The surface that this nanobody covers on its target, a virulence factor from Actinomycetota (possibly a single domain of it), consists mostly of β-strands, with contributions from loops and a helix. It mixes nonpolar side chains with charges of both signs. All structures and binding effects described here, however plausible, are computed rather than measured.

The target sequence is: MSVRRRSGGPAEPQLSVIWWGDIPTQVVASHHADTVRAELHARFSTAVDRAAMRAGLAGSEDYLEQWDRRTKPCGPDLQTEVAAEVARLENDYPSSRLNDIVKAQPASRPPGPPAEQDTA

The starting nanobody is: QVQLVESGGGLVQAGGSLRLSCAASGRTSSIYAMGWFRQAQGKEREFVATIILSDGSTYYTNSVKGRFTISRDDATNTVYLQMNSLKPEDTAIYYCAATDSSDPSYLLPKEFYDYWGQGTQVTVSS

Predicted starting complex, target first:
């Protein structure tokens, strides 16, 4: 591996899944300067929104703390690696499992100040 | 590959202003959004502001709204953070970041940003 990390990705191929709590949302694979990214089906982001609302975390610092990027080594064909992981997650997380994860959220304190969209 | 280079940090008195710049180079055509995160000593890196490059939509954390303005120069791949009415709690290393993720729901979590500058120190004295 001759590429250095200063402006590119990792020296070895890596695959990351970005989670909110126990809900996956996106798969990213990278190697040197190459990046392949795929979003999971919209039901996943909907489940995150529902789980955050149920737990009272929407718009809070605690909500942002639930994000986690979990990384593992992968093969060198980044497109194939991403496609395989997406298929695995889509199959492993049907809507019924996502609903169960949402319903398992305990109630918690009201959220702190949220970030705001500003169009000006 | 994408390279991000920040400039404009420094020491400033409370109430003062600074303007940070972030120049992007390399394969920048895939970048969806560019923004700023900051990390105070002993704390995790936190979202400050981001701008969607295609339509100019901007997003700010509440503590900087009304004081900080993110903008871009369409002719260059440069993003600016104008920081006014600075407070000691704004003291941090400020990082430029960029994401290829095209979902605006994911502009605040640092986990969705793959490209990072090396950071520039901003110190606000009381």
């Amino acid at each position: 591996m001759s590429v250095r990390r200063r402006s590119g990705g990792p020296a070895e191929p890596q695959l990351s899944v970005i989670w909110w709590g126990d809900i996956p949302t996106q798969v990213v694979a990278s190697h040197h300067a190459d990046t392949v990214r795929a979003e999971l089906h919209a039901r996943f982001s909907t489940a995150v929104d529902r789980a955050a609302m149920r737990a009272g975390l929407a718009g809070s610092e605690d909500y942002l703390e639930q994000w986690d990027r979990r990384t593992k080594p992968c093969g060198p064909d980044l497109q194939t690696e991403v496609a395989a992981e997406v298929a695995r997650l889509e199959n492993d997380y049907p809507s019924s499992r996502l609903n169960d994860i949402v319903k398992a959220q305990p109630a918690s304190r009201p959220p702190g100040p949220p970030a705001e969209q500003d169009t000006a | 590959q994408v390279q991000l280079v920040e400039s404009g940090g420094g020491l400033v008195q409370a109430g003062g202003s600074l303007r940070l710049s972030c120049a992007a180079s390399g394969r920048t055509s895939s970048i969806y959004a560019m923004g700023w995160f900051r990390q105070a000593q002993g704390k995790e890196r936190e979202f400050v502001a981001t701008i969607i490059l295609s339509d100019g939509s901007t997003y700010y954390t509440n503590s900087v709204k009304g004081r900080f303005t993110i903008s871009r120069d369409d002719a260059t791949n440069t993003v600016y953070l104008q920081m006014n009415s600075l407070k000691p709690e704004d003291t941090a290393i400020y990082y430029c970041a960029a994401t290829d993720s095209s979902d605006p729901s994911y502009l605040l979590p640092k986990e969705f940003y793959d490209y990072w500058g090396q950071g520039t120190q901003v110190t606000v004295s009381s």

Numbering is sequential along each chain, without an antibody scheme. Mutated residues always belong to the nanobody, and their contact partners to the target. Most initial contacts come from CDR3, the nanobody's third hypervariable loop. Each candidate is compared with the incumbent, the best design so far.

The first candidate changes serine 101 to glutamate and proline 109 to isoleucine, both in CDR3. Ser101 hydrogen-bonds to the target's Gln26 and touches Arg37, while Pro109 rests against Leu64 and Trp67. The candidate ranks far lower than the start. No reliable binding arrangement emerges, so contacts cannot explain the loss.

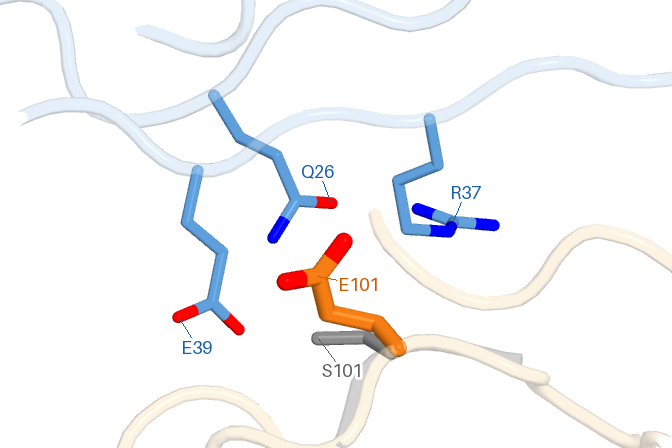
Serine 101 to glutamate is overlaid on the earlier pose, with the old side chain gray, the new orange, and target Gln26, Arg37 and Glu39 blue. In every panel, a dashed line is a polar contact in that particular model; a bond that most other predictions lack is treated as absent in the text.

Serine 101 to glutamate is next paired with glutamate 111 to glutamine. Glu111, also in CDR3, lies against Trp67, Asp68 and Arg69, and its backbone hydrogen-bonds to Arg69. This pair ranks lower. The nanobody binds in a different orientation, where Glu101 forms a salt bridge with Arg37 but Gln111 has no lasting partner, suggesting that Glu111 helps position the loop.

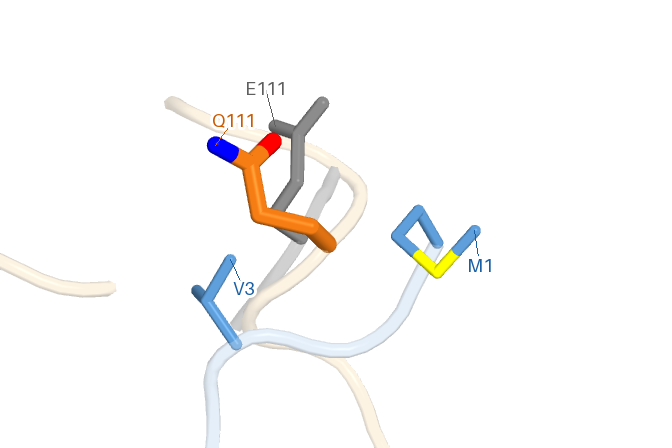
Glutamate 111 to glutamine is shown with target Met1 and Val3, the old binder overlaid on the new pose.

Another candidate combines serine 101 to glutamate with tyrosine 106 to lysine, replacing a CDR3 ring that leans on Trp67. It ranks higher and becomes the incumbent. In an adjusted pose, Lys106 forms a salt bridge with Glu39, and Glu101 keeps the serine's contacts. The nanobody's Tyr115 gains hydrogen bonds to Thr35 and the Ala33 backbone, and its Asp103 no longer sits close to Glu39. Glu101 now does, so the lysine may be offsetting repulsion between the two acids.

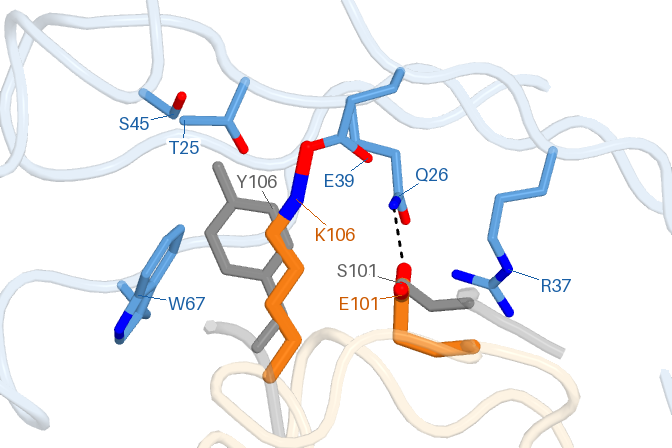
Serine 101 to glutamate and tyrosine 106 to lysine appear with target Gln26, Arg37, Glu39 and Trp67.

With both mutations carried forward, glutamate 101 to asparagine accompanies phenylalanine 112 to leucine. Glu101 contacts Gln26 and Arg37, and Phe112 of CDR3 nestles against Ile18, Gln26 and Trp67. The result ranks far lower and cannot be placed reliably on the target. Leucine may fill the ring's space poorly, though the asparagine could also be responsible.

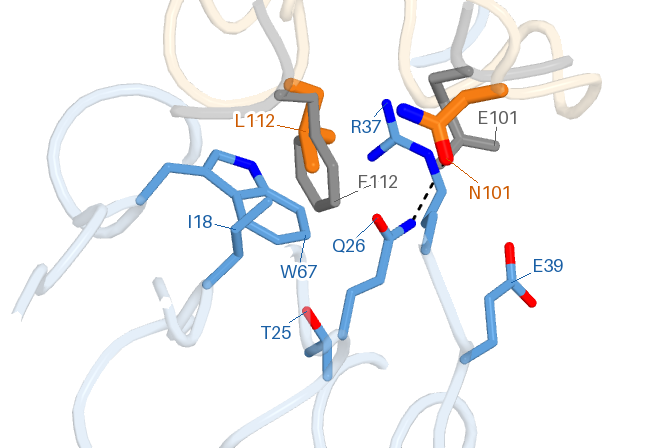
Phenylalanine 112 to leucine and glutamate 101 to asparagine appear with target Ile18, Gln26, Arg37 and Trp67.

Leucine 108 to arginine and proline 109 to asparagine alter CDR3 neighbours, the first grazing Leu64 and the second contacting Leu64 and Trp67. Together they rank far lower. The nanobody shifts, Arg108 finds no stable partner, and Asn109 retains only Trp67. Although Glu111 gains a hydrogen bond to the Arg69 backbone, a polar amide probably suits this nonpolar patch poorly.

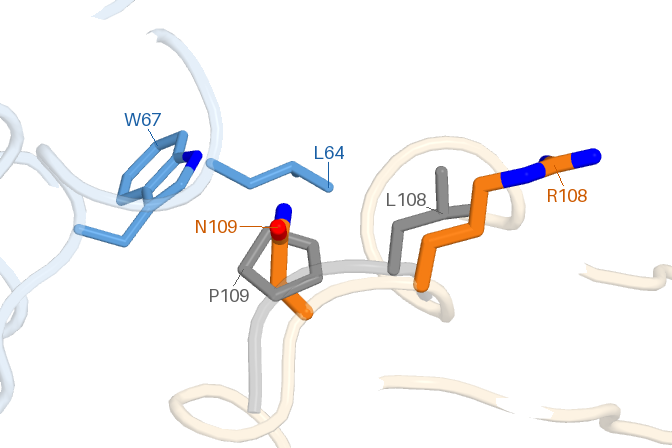
Proline 109 to asparagine and leucine 108 to arginine appear with target Leu64 and Trp67.

Aspartate 100 to tryptophan and lysine 106 to tyrosine replace CDR3 residues that form salt bridges with Arg37 and Glu39, respectively. This candidate ranks far lower. In a displaced pose, Trp100 lies across Thr35, Val36 and Arg37, and Tyr106 returns to Trp67. The nanobody's Asp103 again approaches Glu39, and its Tyr115 loses the bond to Ala33. Aromatic packing apparently does not repay the lost charge pairs.

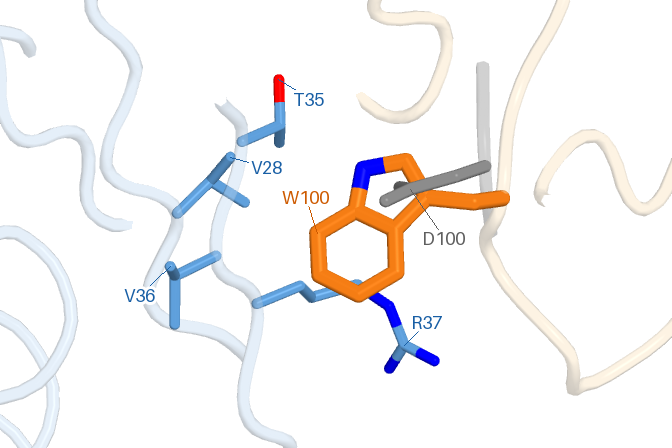
Aspartate 100 to tryptophan is shown with target Val28, Thr35, Val36 and Arg37.

Aspartate 100 to glutamine neutralizes a partner of Arg37, while proline 109 to leucine changes the residue against Leu64 and Trp67. The combination ranks far lower, with no dependable pose. Losing the salt bridge is a plausible cause, but it cannot be separated from the leucine's effect.

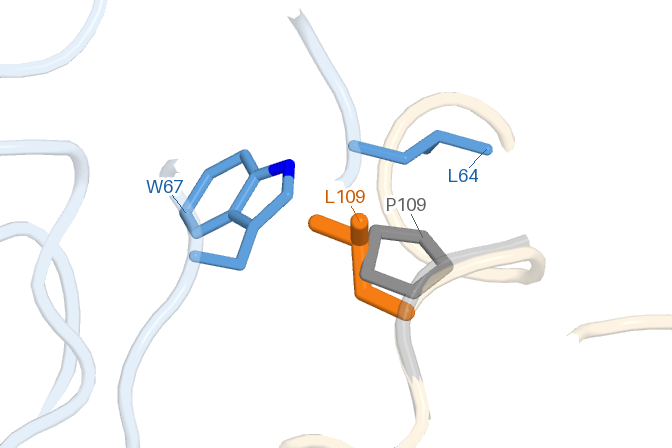
Proline 109 to leucine is overlaid on the earlier pose beside target Leu64 and Trp67.

The next candidate changes arginine 27 to isoleucine and glutamate 111 to arginine. Arg27, in CDR1, pairs with Asp34, and Glu111 lies along the strand from Trp67 to Arg69. It ranks far lower. The nanobody docks differently, with Ile27 unengaged and Arg111 merely brushing Thr119. Repulsion from Arg69 may contribute, as may the missing CDR1 salt bridge.

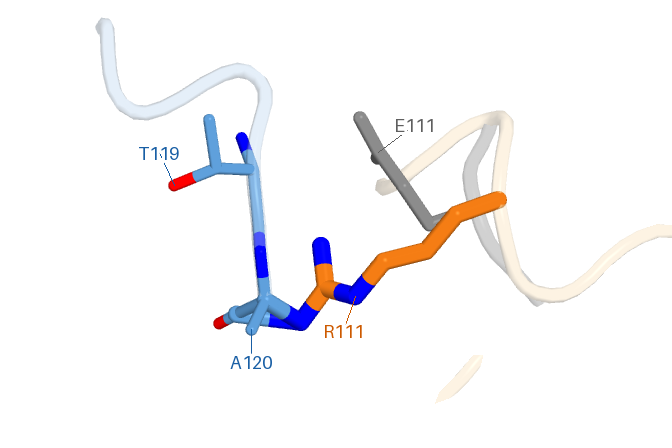
Glutamate 111 to arginine is shown with target Thr119 and Ala120, the old binder overlaid on the new pose.

Glutamate 101 to asparagine and glutamate 111 to asparagine shorten and neutralize two acids, one beside Gln26 and Arg37, the other beside Trp67, Asp68 and Arg69. The design ranks far lower. Without a trustworthy pose, weaker attraction to the target's arginines remains a conjecture.

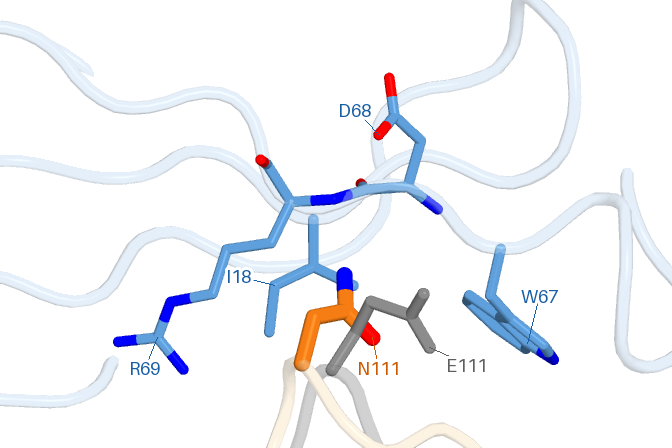
Glutamate 111 to asparagine is overlaid on the earlier pose beside target Trp67, Asp68 and Arg69.

Arginine 27 to histidine comes with aspartate 114 to phenylalanine. Arg27 pairs with Asp34, and Asp114 in CDR3 bridges both Arg37 and Arg69. This variant ranks far lower. His27 holds no partner, and Phe114 meets Ile18, Val28 and Arg37 in a shifted pose that costs Tyr115 its hydrogen bonds and Glu101 its packing against Arg37. A ring seems a poor substitute for an acid between two arginines, although the CDR1 change may share the blame.

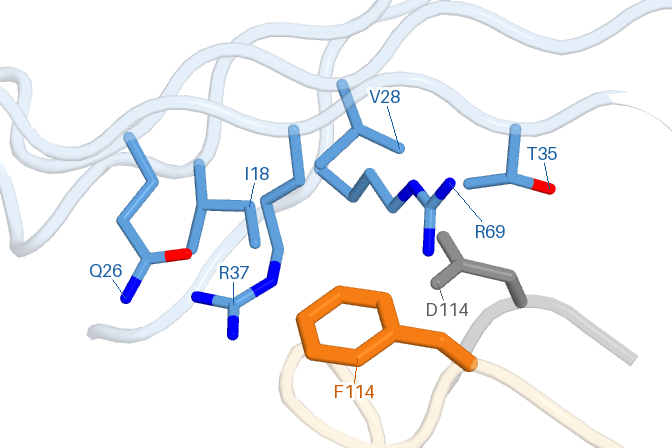
Aspartate 114 to phenylalanine is shown with target Ile18, Val28, Arg37 and Arg69.

Leucine 108 to arginine is now combined with proline 109 to isoleucine, where the leucine skims Leu64 and the proline touches Leu64 and Trp67. Ranking higher, this candidate becomes the incumbent. Ile109 sits against Trp67, while Arg108 makes no persistent contact. Only position 109 distinguishes it from the earlier Arg108 candidate, so isoleucine outperforms asparagine here, probably through nonpolar packing on the indole. Yet Glu101 and Ile109 fare badly together in the first candidate, so their value evidently depends on the surrounding loop.

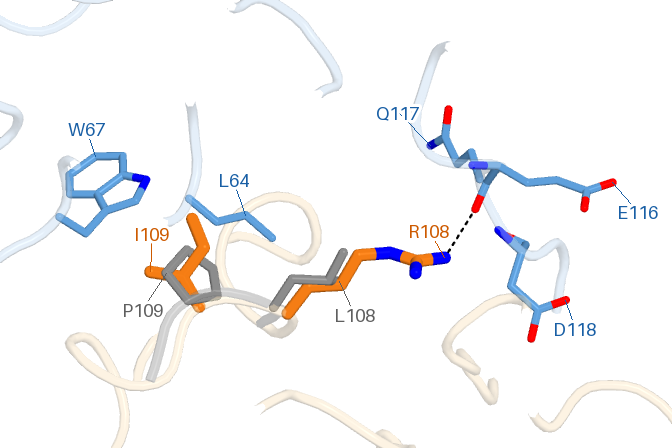
Proline 109 to isoleucine and leucine 108 to arginine appear with target Leu64 and Trp67.

In CDR2, threonine 58 to asparagine and tyrosine 59 to serine replace residues that lack consistent target contacts. The candidate ranks about level with the incumbent, which is retained. The new residues are equally unengaged, which probably explains the tolerance.

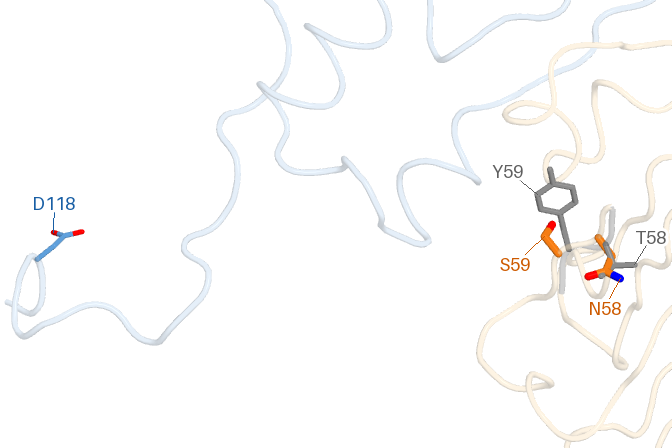
Threonine 58 to asparagine and tyrosine 59 to serine appear with target Asp118.

Isoleucine 109 to methionine and phenylalanine 112 to leucine alter two residues on Trp67, the second also touching Ile18 and Gln26. The pair ranks far lower and yields no convincing complex. Both candidates bearing Leu112 share this fate, hinting that the aromatic ring matters, though neither isolates it.

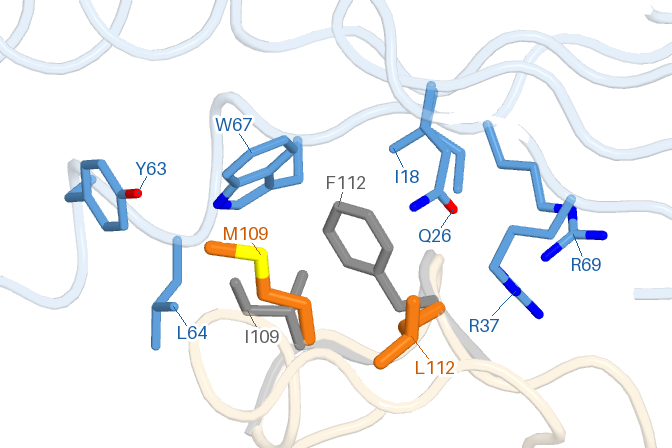
Phenylalanine 112 to leucine and isoleucine 109 to methionine are overlaid on the earlier pose beside target Ile18, Gln26 and Trp67.

Lysine 106 to histidine changes the partner of Glu39, and glutamate 111 to glutamine the residue spanning Trp67 to Arg69. The result ranks lower. His106 scarcely reaches Glu39, and the nanobody's Thr99 loses a hydrogen bond to Arg37. Gln111 keeps the glutamate's contacts and adds a bond to the Trp67 backbone. The lost salt bridge is a likely cause, although the charge at 111 may also count.

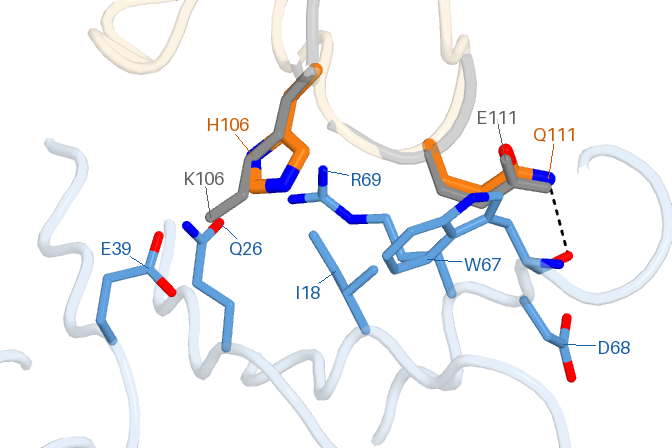
Glutamate 111 to glutamine and lysine 106 to histidine appear with target Glu39, Trp67, Asp68 and Arg69.

Tyrosine 59 to serine is then joined by tyrosine 115 to leucine. Tyr59 has no regular partner, whereas Tyr115, at the end of CDR3, touches Gly9 and hydrogen-bonds to Ala33 and Thr35. This design ranks higher, and both mutations pass into the incumbent. Leu115 settles against Gly8, and the nanobody's framework residue Trp116 gains a backbone-to-backbone hydrogen bond with that glycine. Since Ser59 remains unengaged and appears neutral in the CDR2 candidate, the smaller leucine probably helps, perhaps by letting the backbones approach.

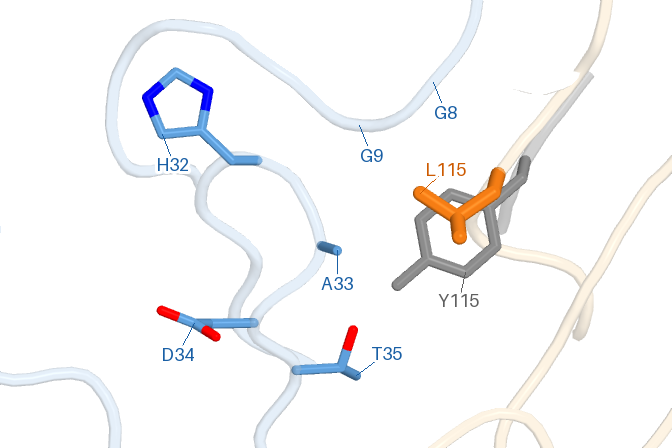
Tyrosine 115 to leucine is shown with target Gly8, Gly9, Ala33 and Thr35.

Isoleucine 109 to serine and glutamate 111 to glutamine both affect contacts with Trp67, and the latter also those with Asp68 and Arg69. The candidate ranks far lower. Both new residues keep these partners, and Gln111 adds a hydrogen bond to the Arg69 backbone, but the nanobody's Tyr113 loses its backbone bond to Arg69. Less nonpolar surface on Trp67 and less charge near Arg69 could each contribute.

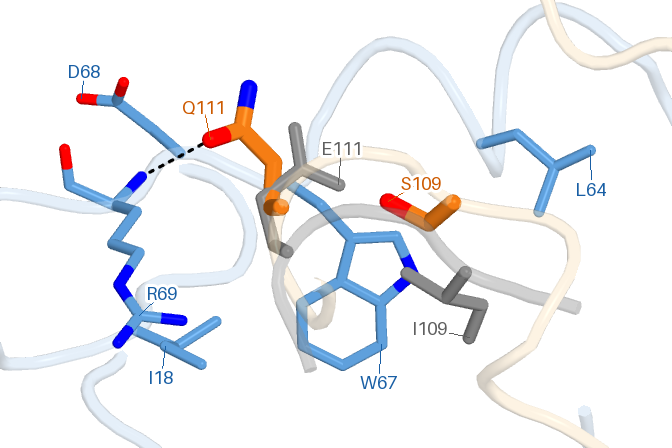
Glutamate 111 to glutamine and isoleucine 109 to serine appear with target Trp67, Asp68 and Arg69.

Isoleucine 109 to threonine and aspartate 114 to threonine replace a contact with Trp67 and the salt bridges to Arg37 and Arg69. This pairing ranks far lower, and its placement is uncertain. As with Phe114, the missing acid is a reasonable suspect, although a more polar residue at 109 may add to the cost.

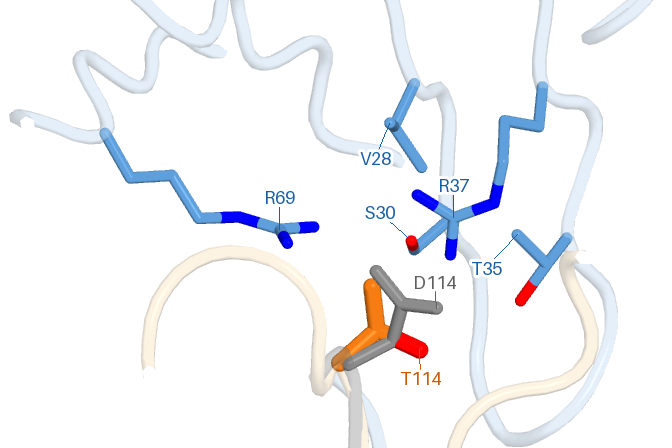
Aspartate 114 to threonine is overlaid on the earlier pose beside target Arg37 and Arg69.

The best design overall therefore carries Ser59, Glu101, Lys106, Arg108, Ile109 and Leu115. It ranks far higher than the start, and its interface is predicted with confidence.

Its sequence is: QVQLVESGGGLVQAGGSLRLSCAASGRTSSIYAMGWFRQAQGKEREFVATIILSDGSTSYTNSVKGRFTISRDDATNTVYLQMNSLKPEDTAIYYCAATDESDPSKLRIKEFYDLWGQGTQVTVSS

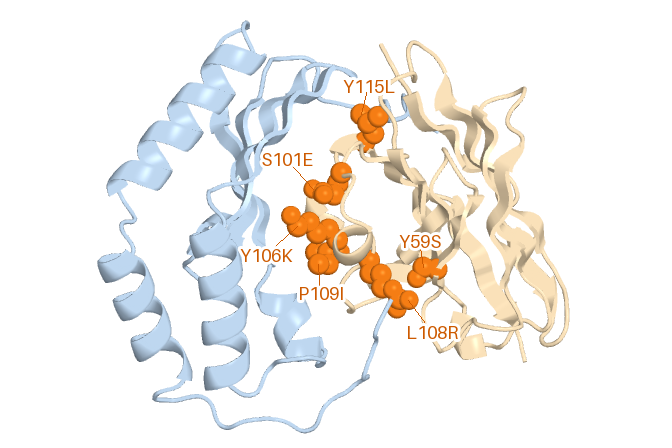
The final complex shows the target in pale blue and the nanobody in pale orange, with mutated side chains as orange spheres.

Against this target, the predictions favor a CDR3 that matches the charges on the strands: acids at nanobody positions 100 and 114 for the target's Arg37 and Arg69, glutamate at 111 beside Arg69, and lysine at 106 for Glu39. Glutamate at 101 appears in improved designs only alongside that lysine. Around the target's Trp67 and Ile18 they favor nonpolar packing, with phenylalanine at 112 and, in a suitable loop, isoleucine at 109. Leucine at 115 suits the target loop around Gly8, while positions 58 and 59 seem to matter little. With the caution that every mutation comes paired with another, the changes to avoid for predicted binding are trading the CDR3 salt bridges for bulk, neutralizing or reversing the charge at 111, placing polar residues at 109, and replacing the ring at 112 with leucine.